The target is a DUF2190 family protein from Alphaproteobacteria.

Target sequence: MADVNYTINGQVAKGALSQSFAASGVTADMNTTGMIALTLNLGTATQAISTASLSSVGIAFARSLATTGTHTVSFGRLDGTTLYEAVTLRAGEAAVMRLAAGDYGAKAVVANSRLVISIYEG

Starting binder sequence: SLIKEIEEVIKKKKITDDEVNKINQRMGELSKEPKYSELMFAGMQSLADAQAADNGSSDGKKVRKALREILKELKKLQ

Every structure and outcome here is a model's prediction, and none has been checked by experiment.

The first round changes binder glutamine 25 to lysine and lysine 32 to tyrosine, and the pair is predicted to weaken binding. Both sit on helix 2, where Gln25 grazes target Ser50 and Lys32 rests against target Ser53. The variant cannot be placed reliably on the target, so there are no new contacts to read and no way to divide the blame. The starting sequence remains the working design.

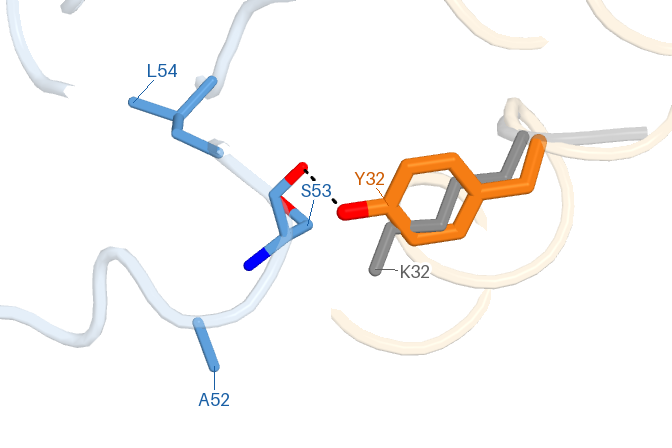
Binder lysine 32 to tyrosine, with the old side chain in gray, the new one in orange, and target Ala52, Ser53 and Leu54 in blue. The close-ups each come from a single predicted structure, whose polar contacts are dashed; only those that persist from model to model count as bonds in the text.

Next come aspartate 17 to asparagine and lysine 32 to phenylalanine, which are predicted to impair binding. Binder Asp17, also on helix 2, lies against target Asn41 and forms a salt bridge with target Arg114. Asparagine removes that negative charge, while phenylalanine puts a rigid ring where a flexible lysine met target Ser53. Either could matter, but the modelled complex is too uncertain to say.

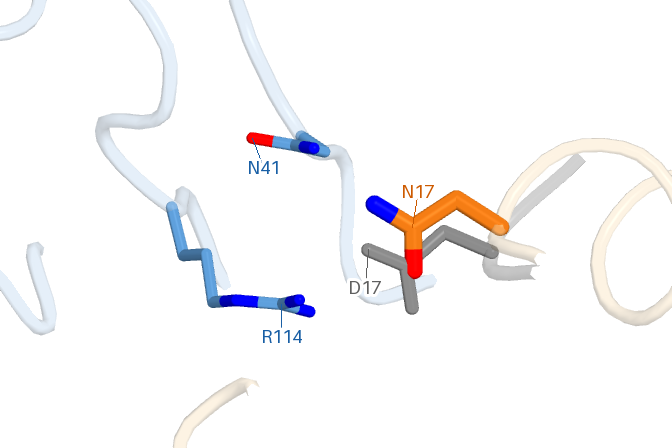
Binder aspartate 17 to asparagine near target Asn41 and Arg114, with the variant superimposed on the earlier design's pose.

Changing lysine 32 to glutamine and phenylalanine 41 to histidine is predicted to leave binding about the same. Binder Gln32 still lies against target Ser53 and adds a hydrogen bond to its backbone. On helix 3, the histidine covers target Thr33, Gly34 and Met35 as the phenylalanine did, and binder Met44 picks up target Ile36. The replacements seem to do much the same job as the originals, and neither is kept.

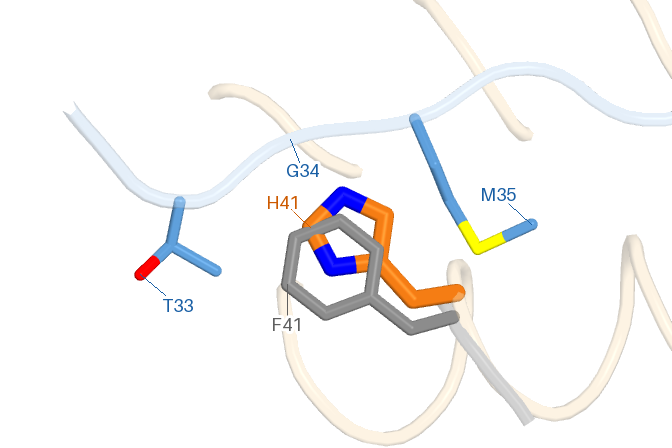
Binder phenylalanine 41 to histidine beside target Thr33, Gly34 and Met35.

Round four pairs asparagine 21 to phenylalanine with alanine 52 to lysine and is predicted to weaken binding. Binder Asn21, on helix 2, touches target Leu38 and hydrogen bonds to the backbone of target Thr39, a strand residue. Binder Ala52, on helix 3, just brushes target Thr39, Leu65 and Val116. A phenyl ring cannot make the asparagine's hydrogen bond, and lysine brings bulk and charge toward a largely nonpolar patch. With no dependable pose for the variant, both explanations remain inferences.

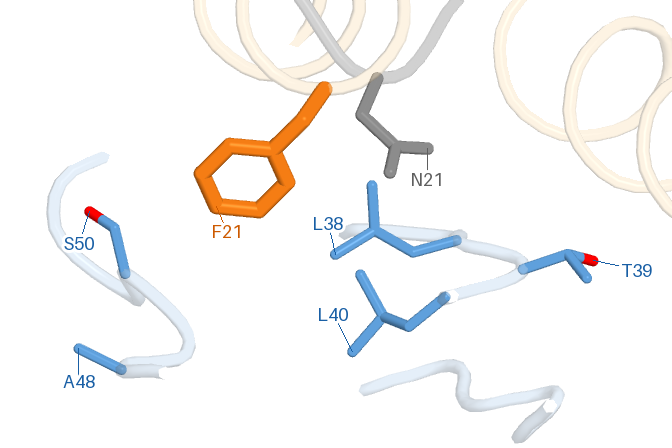
Binder asparagine 21 to phenylalanine, with target Leu38, Thr39, Leu40 and Ser50.

With aspartate 17 to glutamine and asparagine 24 to glutamine, predicted binding is essentially unchanged. Binder Gln17 gives up the salt bridge but reaches target Leu40 and hydrogen bonds to the backbone of target Asn41. Further along helix 2, Gln24 keeps the contact with target Leu38 and bonds to the backbone of target Ala37. Binder Met44 and Ala52 gain contacts, while Lys32 leaves target Ser53. The gains and losses appear to cancel, and the working design stays as it is.

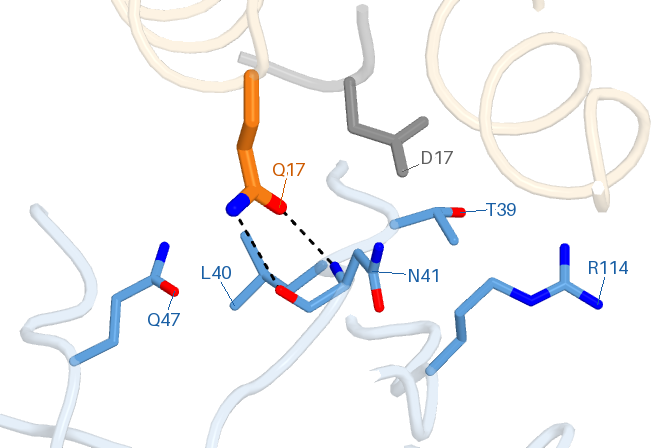
Binder aspartate 17 to glutamine among target Thr39, Leu40, Asn41 and Arg114.

Round six changes glycine 28 to alanine and serine 58 to valine, and is predicted to strengthen binding greatly. Direct contacts hardly explain it. Binder Ala28, on helix 2, only skims target Met35, Ile36 and Ser53, where the glycine skimmed Ser53, and loop position 58 has no lasting contact before or after.

The contacts shift elsewhere. Binder Asn24 now meets target Ala37, and binder Gln25 settles against target Leu38 and bonds to the backbone of target Ser50, while binder Ala48 lets go of the strand running from target Ala37 to Thr39. Alanine favors a helix much more than glycine does, so a steadier helix 2 is a plausible cause, though the valine's share cannot be separated. Both mutations enter the working design.

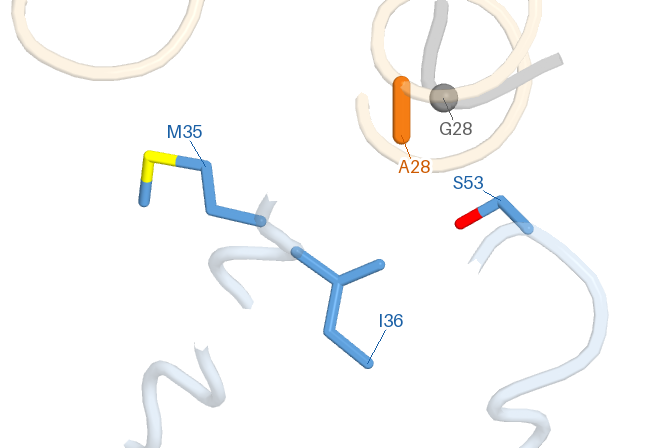
Binder glycine 28 to alanine, with target Met35, Ile36 and Ser53.

On this background, aspartate 17 to glutamate with asparagine 21 to aspartate is predicted to impair binding severely. Binder Glu17 keeps its hold on target Asn41 but loses the salt bridge to target Arg114, so charge alone does not secure that pairing. Binder Asp21 loses both target Leu38 and the backbone of Thr39, probably because a carboxylate cannot donate a hydrogen bond as the amide can. Some of the recently gained helix 2 packing goes too.

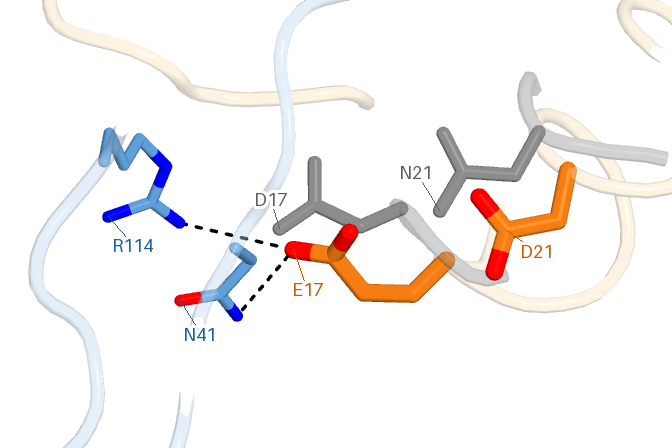
Binder aspartate 17 to glutamate and asparagine 21 to aspartate, with target Asn41 and Arg114 and the old binder superimposed on the new pose.

Glutamine 25 to glutamate and phenylalanine 41 to methionine follow, and together they are predicted to weaken binding sharply. Binder Glu25 abandons target Leu38 and Ser50, perhaps because a charge is costly to bury beside a leucine. Binder Met41 still reaches target Thr33 and Met35 but misses Gly34. Glycine leaves its backbone open to a flat ring, which a thin, flexible side chain may cover less well.

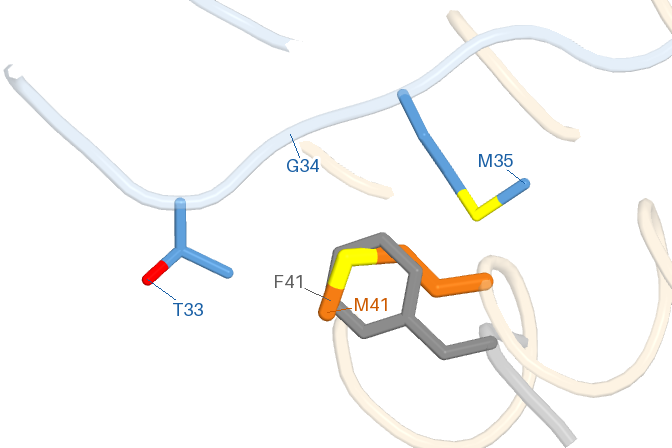
Binder phenylalanine 41 to methionine next to target Thr33, Gly34 and Met35.

Round nine, alanine 28 to threonine with glutamine 51 to tryptophan, is predicted to impair binding greatly. Binder Ala28 sits close to the target, where a branched residue less suited to a helix may be awkward. Binder Gln51, on helix 3, lies against target Thr39 and bonds to its backbone, while its own backbone bonds to target Arg114. A bulky indole could upset that arrangement, but no trustworthy pose emerges to show it.

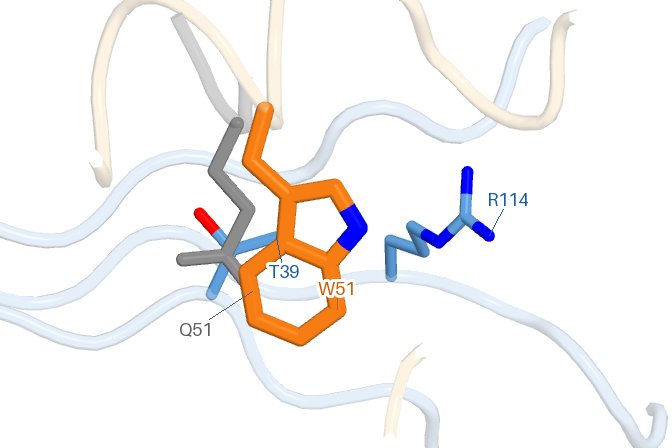
Binder glutamine 51 to tryptophan, with target Thr39 and Arg114.

Taking lysine 32 to arginine and phenylalanine 41 to tyrosine is predicted to weaken binding by a wide margin. Binder Arg32 retains the hydrogen bond that the lysine now makes to the backbone of target Ser53, but loses the packing. Binder Tyr41 gains a bond to the backbone of target Thr33 and comes off target Met35. Binder Asp17 also loses its bond to target Asn41. The new polar contact apparently does not repay what is lost.

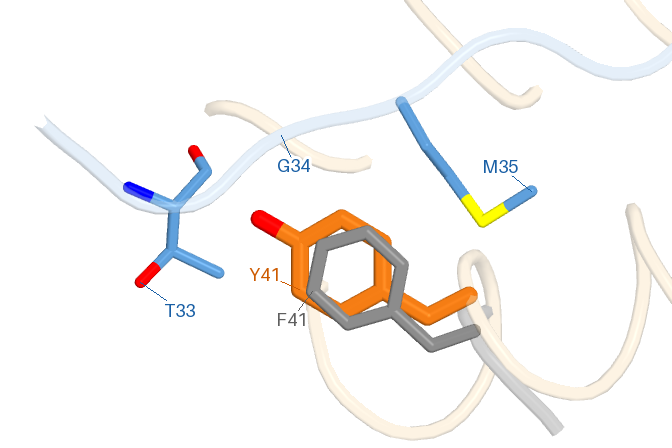
Binder phenylalanine 41 to tyrosine alongside target Thr33, Gly34 and Met35.

Round eleven changes asparagine 24 to glutamine and glutamine 25 to leucine, a combination predicted to improve binding. Binder Gln24 stays against target Ala37, though without the asparagine's hydrogen bond to that backbone. Binder Leu25 gives up the bond to target Ser50 and packs against both Leu38 and Ser50, while binder Glu29 newly touches target Ser53 and bonds to its backbone. Leucine against leucine is an attractive explanation, although the round does not isolate it. Both mutations are carried forward.

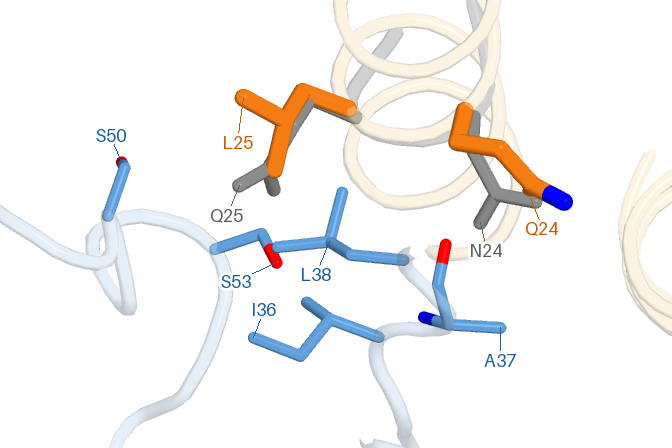
Binder glutamine 25 to leucine and asparagine 24 to glutamine, with target Ile36, Ala37, Leu38, Ser50 and Ser53.

Serine 31 to alanine and lysine 35 to proline make no appreciable difference to predicted binding. These binder positions, on helices 2 and 3 respectively, have no persistent contact with the target in either form. Binder Glu29 merely trades its packing and backbone bond at target Ser53 for a bond to the serine's side chain. The working design is unchanged.

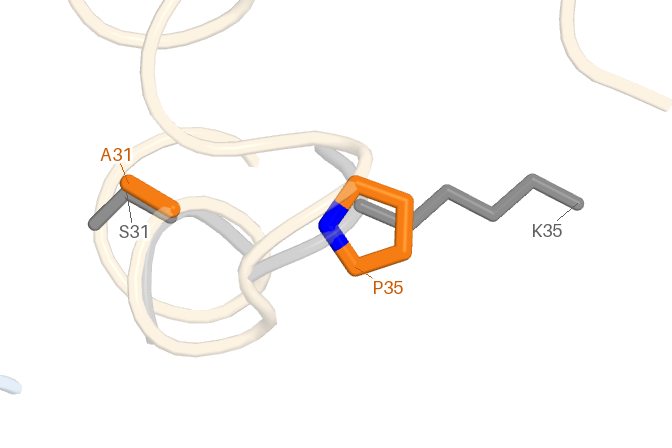
Binder serine 31 to alanine and lysine 35 to proline, with no target residue near enough to draw.

Combining aspartate 17 to asparagine with phenylalanine 41 to histidine is predicted to impair binding heavily. Binder Asn17 finds the backbone of target Thr39 but loses the salt bridge to target Arg114 and the hydrogen bond to Asn41. Binder His41 only grazes target Thr33, Gly34 and Met35, and binder Lys32 and Gln51 lose their bonds to the target backbone. Histidine covered this patch in round three, so its fit seems to depend on the rest of the sequence.

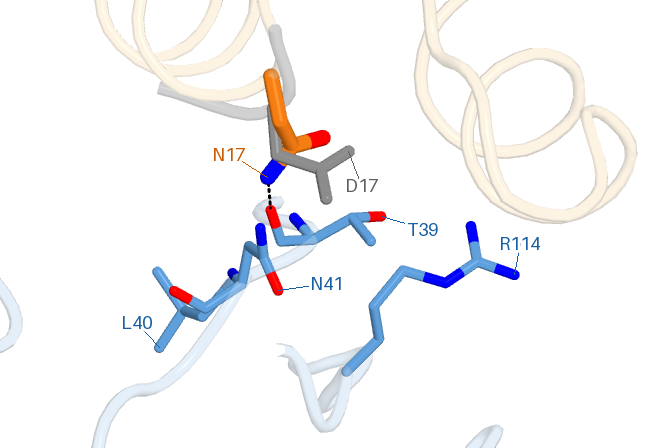
Binder aspartate 17 to asparagine, with target Thr39, Leu40, Asn41 and Arg114.

At the same positions, aspartate 17 to glutamine and phenylalanine 41 to valine are predicted to weaken binding drastically. The variant has no reliable placement, so its contacts are unknown. Glutamine was tolerated in round five, which casts some suspicion on the valine, probably too short to span target Thr33 to Met35. The background and partner mutation both differ, however, so the lost charge may count as well.

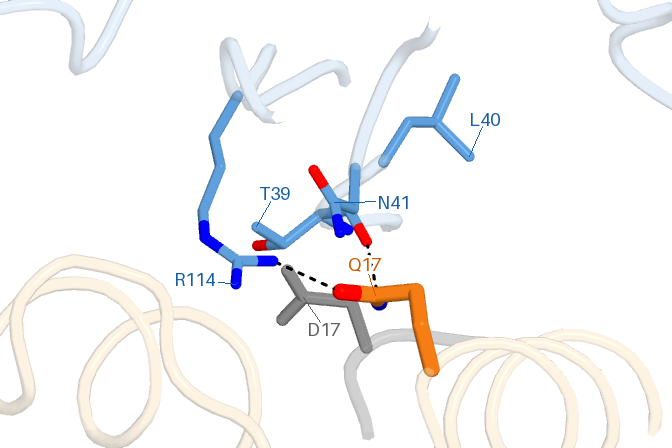
Binder aspartate 17 to glutamine near target Thr39, Leu40, Asn41 and Arg114.

Round fifteen takes lysine 32 to arginine and glutamine 51 to arginine, and is predicted to impair binding severely. Binder Arg32 looks well placed, keeping target Ser53 and adding a hydrogen bond to target Ser55 and a salt bridge to target Glu121. Binder Arg51 holds on to target Thr39 but brings its positive charge close to target Arg114, and binder Asp17 loses its bond to target Asn41. Repulsion may outweigh the gains, a reminder that added contacts need not mean a better design.

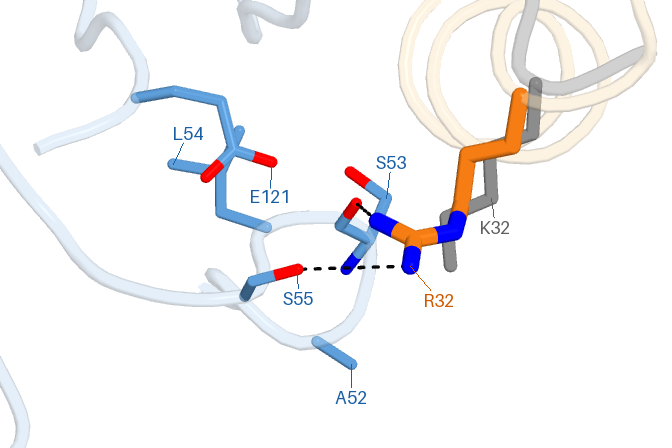
Binder lysine 32 to arginine, with target Ala52, Ser53, Leu54, Ser55 and Glu121.

Glycine 60 to alanine and glutamate 69 to serine, both on helix 4, are predicted to strengthen binding. Neither position has a steady contact with the target before or after, and the interface gains only a hydrogen bond from the backbone of binder Asn55 to target Arg114. The effect is presumably indirect. Replacing a helical glycine may steady the neighboring loop, though the serine could contribute too. Both join the working design.

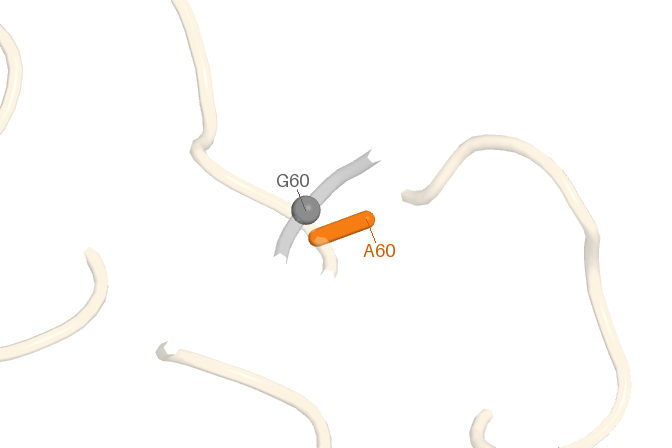
Binder glycine 60 to alanine, with no target residue close enough to appear.

Round seventeen changes alanine 52 to leucine and glycine 56 to threonine, and is predicted to weaken binding greatly. Binder Leu52 packs against target Leu65 and Val116, which the alanine only brushed, but binder Gln51 loses its bond to the backbone of target Thr39. Binder Thr56 skims target Arg114 just as the glycine did. The leucine may displace its neighbor, or the loop may need glycine's backbone freedom; the contacts alone do not account for so large a drop.

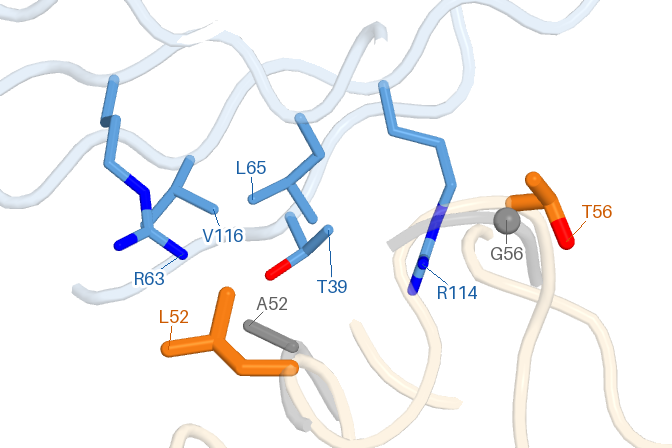
Binder alanine 52 to leucine and glycine 56 to threonine, with target Thr39, Arg63, Leu65, Arg114 and Val116.

Mutating glutamate 29 to leucine and lysine 32 to glutamate is predicted to impair binding. In the working design, both of these helix 2 residues touch target Ser53 and hydrogen bond to its backbone. Binder Leu29 keeps only the packing, having no polar side-chain group, and Glu32 scarcely reaches the serine. This exposed piece of target backbone seems to prefer partners that can satisfy its hydrogen bonds.

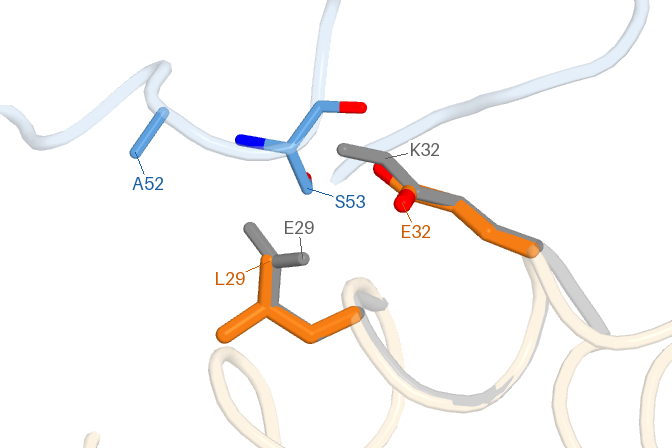
Binder glutamate 29 to leucine and lysine 32 to glutamate beside target Ala52 and Ser53.

Phenylalanine 41 to tryptophan with valine 58 to tyrosine is predicted to weaken binding. Despite its larger ring, binder Trp41 contacts only target Thr33, losing Gly34 and Met35, which suggests a poorer match in shape. Binder Tyr58 loses the glancing contact that the valine now makes with target Arg114. The bond from binder Asn55 to that arginine also goes, and the grip on target Ser53 loosens. Neither mutation is kept.

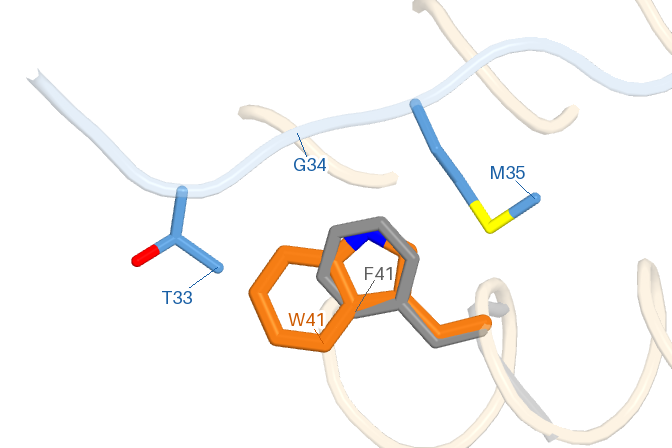
Binder phenylalanine 41 to tryptophan, with target Thr33, Gly34 and Met35.

The best design overall is the working design from round sixteen, which has a confidently modelled interface and is predicted to bind far better than the start. It carries asparagine 24 to glutamine, glutamine 25 to leucine, glycine 28 to alanine, serine 58 to valine, glycine 60 to alanine and glutamate 69 to serine.

Final binder sequence: SLIKEIEEVIKKKKITDDEVNKIQLRMAELSKEPKYSELMFAGMQSLADAQAADNGSVDAKKVRKALRSILKELKKLQ

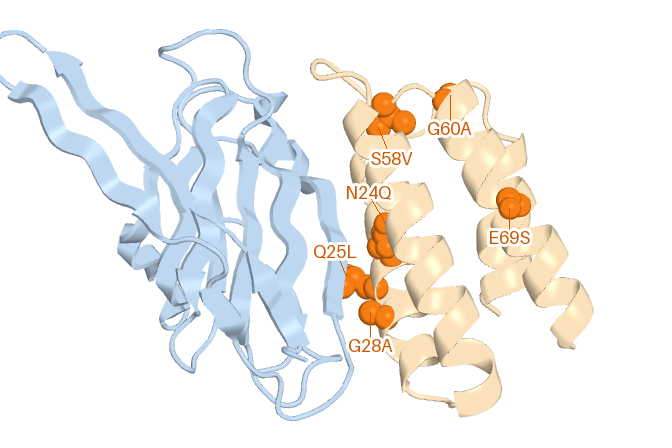
The whole final complex, with the target in pale blue, the binder in pale orange and the side chains that differ from the start as orange spheres.

Against this target, the predictions favor a binder that combines hydrogen bonds to exposed backbone with well-fitted nonpolar packing. On helix 2, that means aspartate at 17 for target Asn41 and Arg114, a small amide at 21 for target Leu38 and the Thr39 backbone, and glutamine at 24 with leucine at 25 over target Ala37, Leu38 and Ser50. Long polar side chains, binder Glu29 and Lys32, hold target Ser53. On helix 3, the favored residues are phenylalanine at 41 across target Thr33 to Met35, methionine at 44 on target Met35 and Ile36, and a neutral glutamine at 51 on target Thr39. The following binder loop offers the backbones of Asp54, Asn55 and Ser57 to target Arg114.

The predictions also favor the designs with alanine replacing the helical glycines at binder positions 28 and 60, whereas the design that replaces loop Gly56 fares much worse. They count against variants with a charge at binder position 25, aspartate or phenylalanine at 21, an aromatic, arginine or glutamate at 32, bulk or positive charge at 51 and 52, or anything at 41 that covers its patch less fully. No replacement of binder Asp17 brings a gain. Since every mutation comes with a partner, each of these preferences is inferred from pairs.